A minibinder for a thioredoxin domain

The target, a thioredoxin domain-containing protein from Candidatus Lokiarchaeota, possibly one domain of a longer chain: MVKEITEDELDEYIKTKKIVIADFSAVWCGPCKTLGKILEEKVVPKLENRDDIALVKIDIDKNRGIAEGLQIMSVPTMMFFYKGQRIVFQGENGQNEDRIVGFSPNIDQVIFSLIEQLEKTPEED

The starting binder, 66 residues long: QPREGWRPLTFAGLDIEVDFERAEAVLVDPDRPERVRLEREGPHFLLTVRHADGTESVHVLLNRRQ

The site is made mostly of target loops: W28 with the nearby helical P31, I60, the stretch from I72 to V75, and the stretch from V101 to P105. The binder lays its sixth strand along this surface, with backbone hydrogen bonds from its V58 to target F103, its V60 to target V75, and its L62, just past the strand, to target M73. Every structure and binding outcome here comes from computation rather than experiment. The starting binder is our first lead.

Q: Can a variant with V to Q at position 58 and L to I at position 61 out-bind the starting design?

A: Yes, it is predicted to. Both positions lie in the sixth strand. Binder Q58, like the valine, rests against target P31 and keeps the backbone bond to F103, while I61, like the leucine, only grazes target M73 and S74. These unchanged contacts do not explain the gain, and we cannot divide the credit. Both substitutions go forward into the current lead.

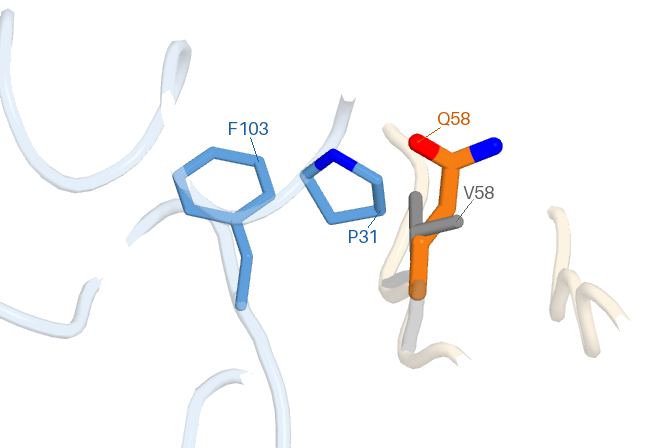
V to Q at position 58 near target P31 and F103, with the old side chain gray, the new one orange and target residues blue. Throughout, dashed lines are the polar contacts of just the one model drawn; some don't hold up in repeat predictions, and the text doesn't count them.

Q: How do F to V at position 11 and V to F at position 60 affect recognition of the target?

A: Predicted recognition suffers badly. In the current lead, F11 on the first strand leans on target V101 and G102, and V60 sits against target W28 and P31. The variant cannot be placed reliably, so we have no new contacts to read. Valine may be too short at 11, or phenylalanine too bulky at 60. Neither is kept.

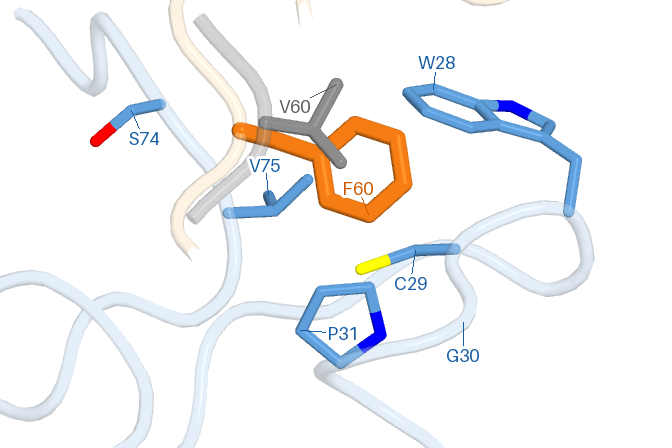
V to F at position 60, laid onto the earlier pose, with target W28, P31, S74 and V75 among the residues drawn.

Q: Would L to F at position 46 hurt the binder's grip?

A: Yes, it is expected to weaken binding greatly. Binder L46, on the fifth strand, lies against target P31, and with phenylalanine no trustworthy complex emerges. This substitution stands alone, so the loss belongs to it. Both side chains are hydrophobic, which suggests that the space beside the proline suits leucine's size and shape better than a rigid ring. Leucine stays.

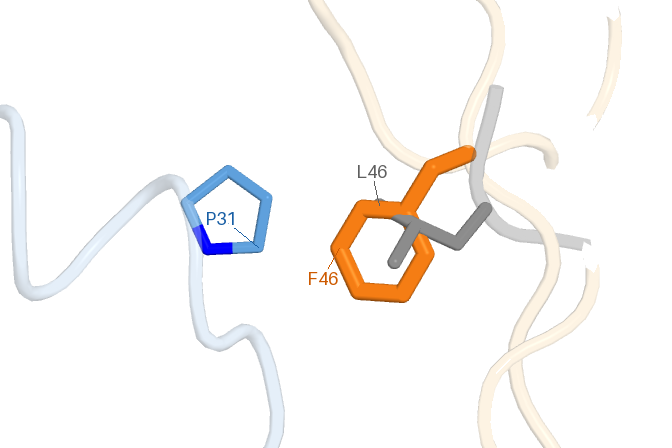
L to F at position 46 beside target P31.

Q: Can the current lead be beaten with F to H at position 11, E to N at 56, S to R at 57 and Q to M at 58?

A: No, the prediction falls far short. Besides F11 and Q58, this step alters binder E56, which skims target F103 to P105, and S57, which hydrogen-bonds to target S104. The variant's position on the target is uncertain. A long arginine might not fit where a small serine bonds, but any of these substitutions could be responsible, and all are dropped.

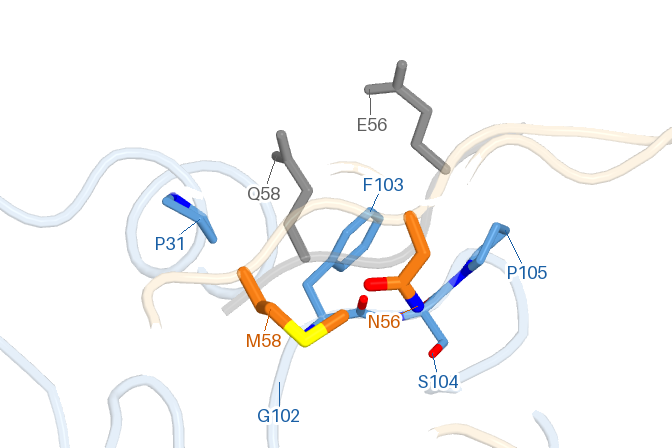
Q to M at position 58 and E to N at 56, laid onto the earlier pose, near target P31 and G102 to P105.

Q: What does F to L at position 11, by itself, do to recognition?

A: Modelled recognition is much poorer. Where F11 covers target V101 and G102, leucine leaves the binder without a dependable binding mode. Glycine has no side chain and exposes a flat piece of backbone, which an aromatic ring may cover better than a branched chain. The ring could also support the binder's own fold. We keep F11.

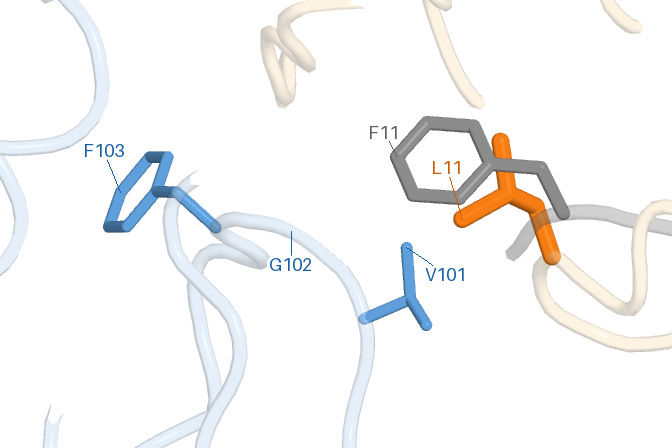
F to L at position 11, laid onto the earlier pose, near target V101, G102 and F103.

Q: Would I to L at position 61 and L to R at position 62 loosen the grip?

A: Yes, predicted binding weakens. Position 61 hardly meets the target and merely returns to its starting residue. Binder L62, however, nestles among target W28, I60, M73 and S74. A charge in that largely hydrophobic hollow is the likelier problem, though the substitutions are not separated and the variant has no reliable placement. The current lead stands.

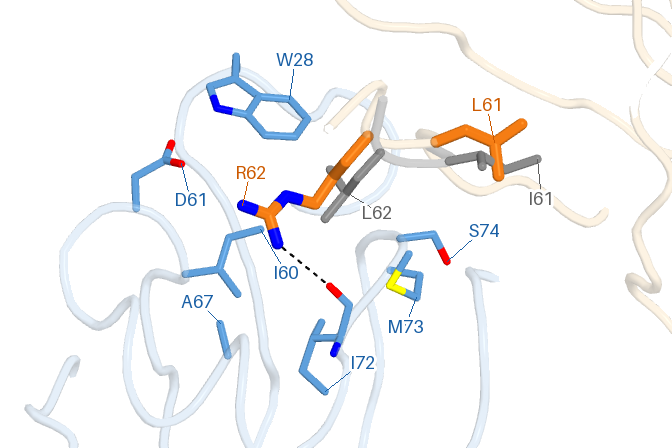
L to R at position 62 and I to L at 61, with target W28, I60, I72, M73 and S74 among the residues drawn.

Q: Can E to M at position 41 with L to Y at position 62 bind better than the current lead?

A: No, it is predicted to bind far worse. Binder E41, on the fourth strand, only brushes target W28, whereas L62 occupies the hollow beside it. No convincing complex forms in the model. Tyrosine may be too large there, although we cannot clear the methionine. Both are discarded.

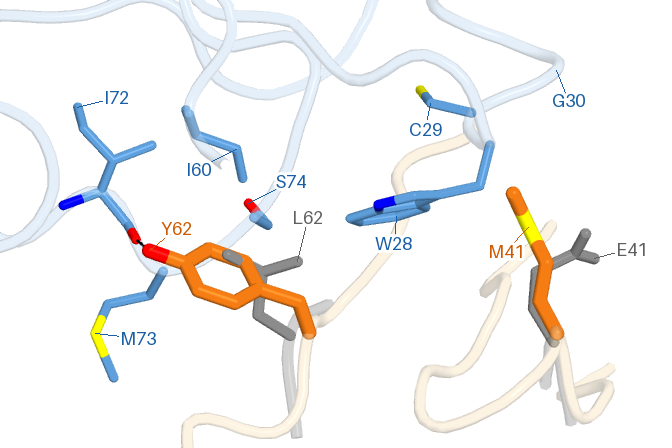
L to Y at position 62 and E to M at 41, with target W28, I60, I72 and M73 among the residues drawn.

Q: How is recognition affected by H to M at position 59?

A: Predicted recognition improves greatly. Binder H59, in the sixth strand, hydrogen-bonds to target S74 and touches V101 and G102. Methionine gives up that bond and keeps only V101, while elsewhere binder H51 comes against target P105. Perhaps a flexible, nonpolar chain suits the valine's surface better than a polar ring, whose hydrogen bond may barely repay the cost of shedding water. This variant becomes the current lead.

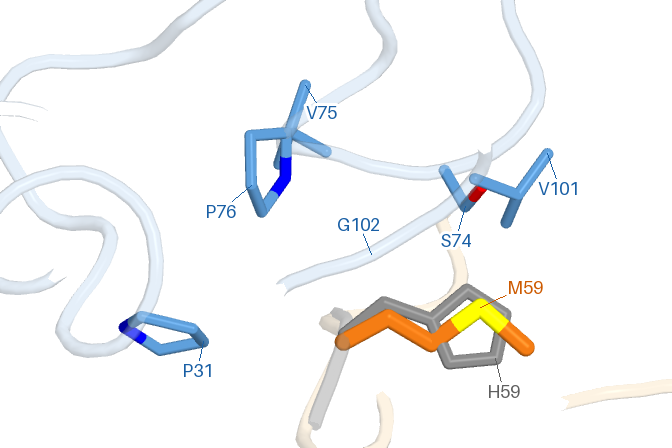
H to M at position 59 among target P31, S74, V75, P76, V101 and G102.

Q: Would F to M at position 11, T to N at 55, Q to D at 58 and L to M at 62 hurt the grip?

A: Yes, computed binding is weaker. Binder M11 holds target V101 but loses G102, N55 still meets target P105, and D58 preserves the glutamine's contacts. M62 keeps the leucine's partners and adds target I72. Elsewhere, binder M59 picks up target S74 and G102, binder V60 picks up target C29, and binder H51 leaves P105. Touching more of the target evidently need not help. Losing the ring at 11 or adding a charge at 58 might be the cost, and nothing is carried forward.

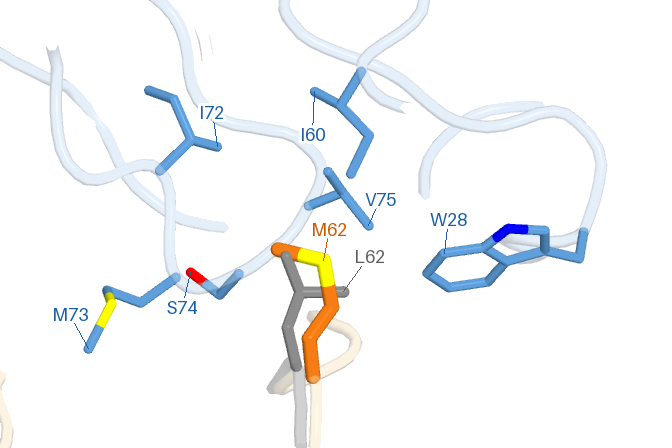
L to M at position 62 among target W28, I60 and I72 to V75.

Q: Can D to S at position 31, E to D at 41, T to S at 55 and R to P at 64 out-bind the current lead?

A: Yes, by prediction they can. Binder positions 31 and 41 have no lasting target contact before or after this step. S55 meets target P105 as the threonine does. Binder R64, in the tail loop, by now only grazes target E68, and proline makes no stable contact. The contacts offer no explanation, though proline might stiffen the tail. All four pass together into the current lead.

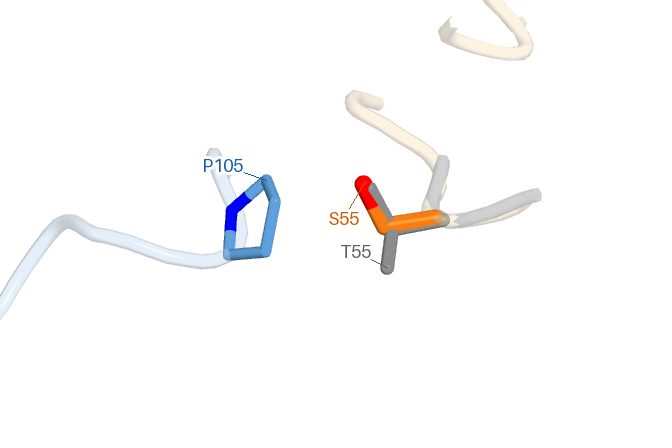
T to S at position 55 beside target P105.

Q: What happens to recognition with F to K at position 11, S to P at 57, M to Q at 59 and L to N at 62?

A: In the model it deteriorates sharply. In the current lead these positions meet target G102, S104, V101 and the hollow by W28, respectively, and the variant finds no credible placement. Three hydrophobic side chains turn polar or charged, and proline removes the serine's hydroxyl while probably distorting the strand. We cannot single out a cause, and none is kept.

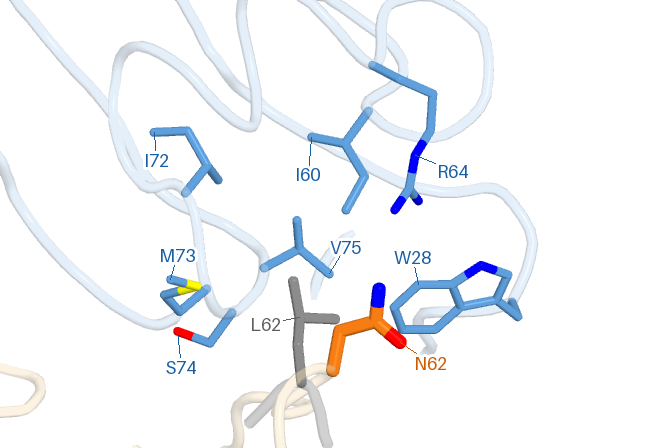
L to N at position 62, with target W28, I60, I72, M73 and S74 among the residues drawn.

Q: Would F to L at position 11 with Q to E at position 58 weaken the grip?

A: Yes, binding is expected to weaken. Binder E58 retains target P31 and the backbone bond to F103, but L11 only skims target V101 to F103, where the phenylalanine rests on G102. This fits the earlier loss with leucine alone, although the new charge may also contribute. The current lead is unchanged.

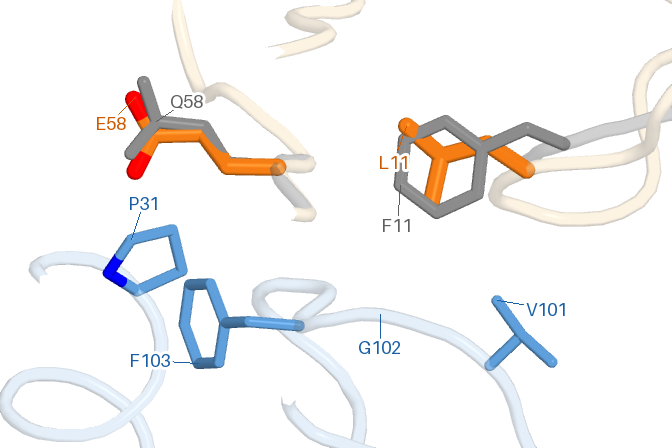
Q to E at position 58 and F to L at 11 near target P31 and V101 to F103.

Q: Can Q to L at position 58 with L to F at position 62 outdo the current lead?

A: No, predicted binding falls well short. Binder L58 keeps the glutamine's contacts, and F62 adds target I72 and V75 to the leucine's. Binder F11 gains target V101 and binder M59 gains target G102, but binder V60 no longer nestles against V75. The larger ring may crowd its neighbour, though position 58 could share the blame. Both are set aside.

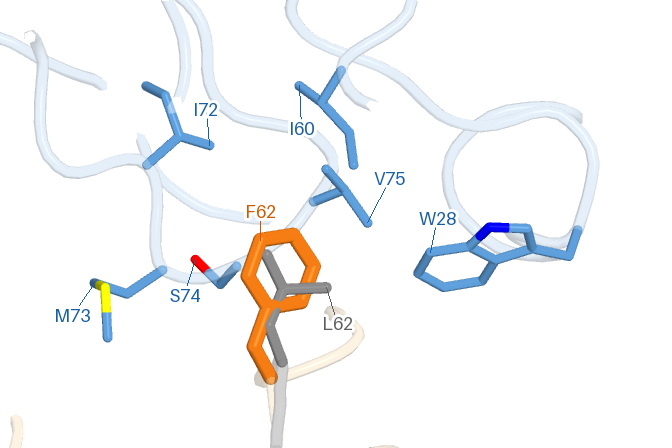
L to F at position 62 among target W28, I60 and I72 to V75.

Q: How does V to A at position 28 of the binder affect recognition?

A: Predicted recognition looks essentially the same. Neither side chain at this loop position stays in touch with the target, so trimming it presumably matters little. The valine remains.

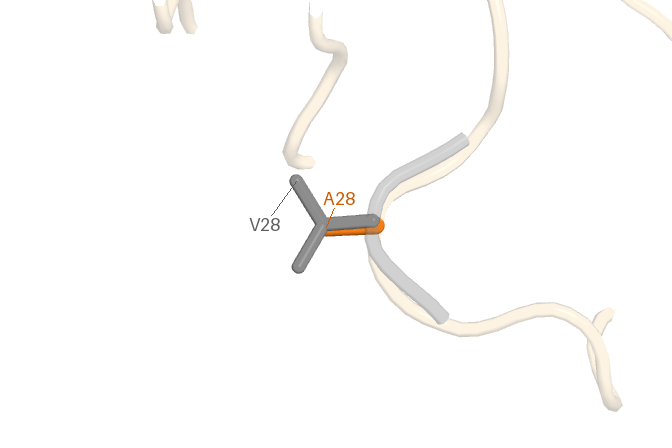
V to A at binder position 28, with no target residue close enough to draw.

Q: Would E to P at position 4, together with V to A at 28, hurt the grip?

A: No, modelled binding holds about steady. Both are binder loop positions without lasting target contact before or after, so any stiffening from proline brings no evident benefit. Neither is adopted.

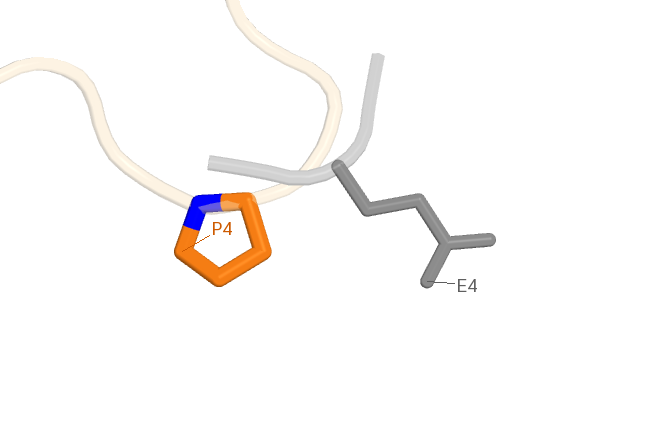
E to P at position 4, with no target residue close enough to draw.

Q: Can V to A at position 28 with A to P at position 52 out-bind the current lead?

A: No, the prediction is roughly a tie. Binder position 52 also lies in a loop, and neither alanine nor proline engages the target. The current lead stays.

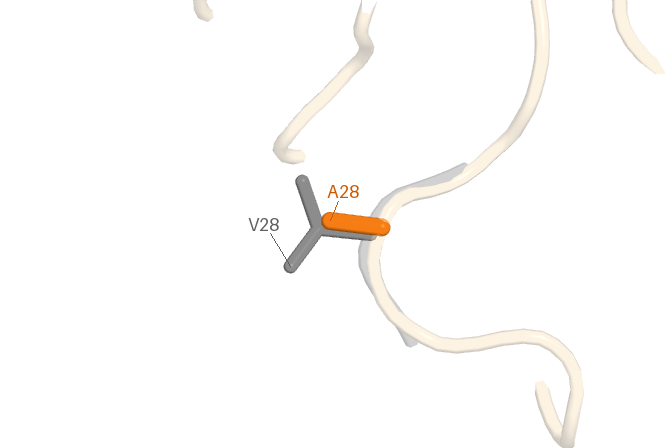
V to A at binder position 28, again with no target residue near enough to show.

The best design overall is the lead from step ten: QPREGWRPLTFAGLDIEVDFERAEAVLVDPSRPERVRLERDGPHFLLTVRHADGSESQMVILNPRQ

It carries D to S at position 31, E to D at 41, T to S at 55, V to Q at 58, H to M at 59, L to I at 61 and R to P at 64. Its modelled interface is confident, and it is predicted to bind far better than the start.

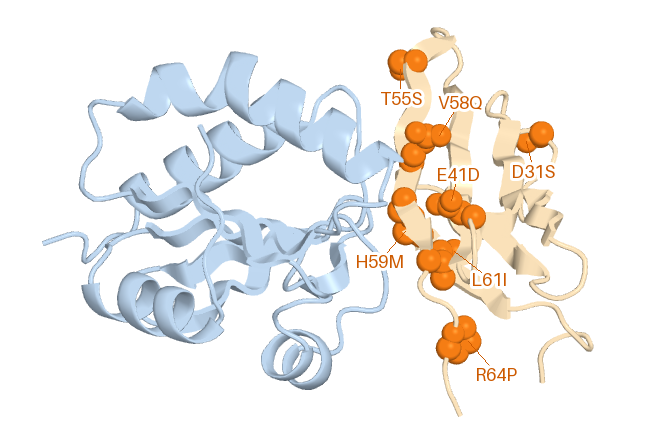
The final complex, target pale blue and binder pale orange, with side chains that differ from the start as orange spheres.

So what does this target want? The predictions favor a binder whose positions 58, 60 and 62 make backbone hydrogen bonds to target F103, V75 and M73, surrounded by hydrophobic side chains of well-matched size. The firmest evidence, from single substitutions, supports binder M59 against target V101, F11 over target G102 and L46 against target P31. Evidence from combined substitutions also favors V60 between target W28, P31 and V75, L62 in the hollow by target W28, I60 and M73, a neutral Q58, and S57 bonding to target S104. At the edges, binder H44 meets target W28, and binder H51 and S55 meet target P105.

The predictions argue against leucine at 11 and phenylalanine at 46 and, less directly, against other replacements at 11, rings at 60 or 62, polar or charged side chains at 62, and arginine or proline at 57. The loop substitutions at binder positions 4, 28 and 52 make little computed difference, and extra contacts alone are no guarantee of stronger predicted binding.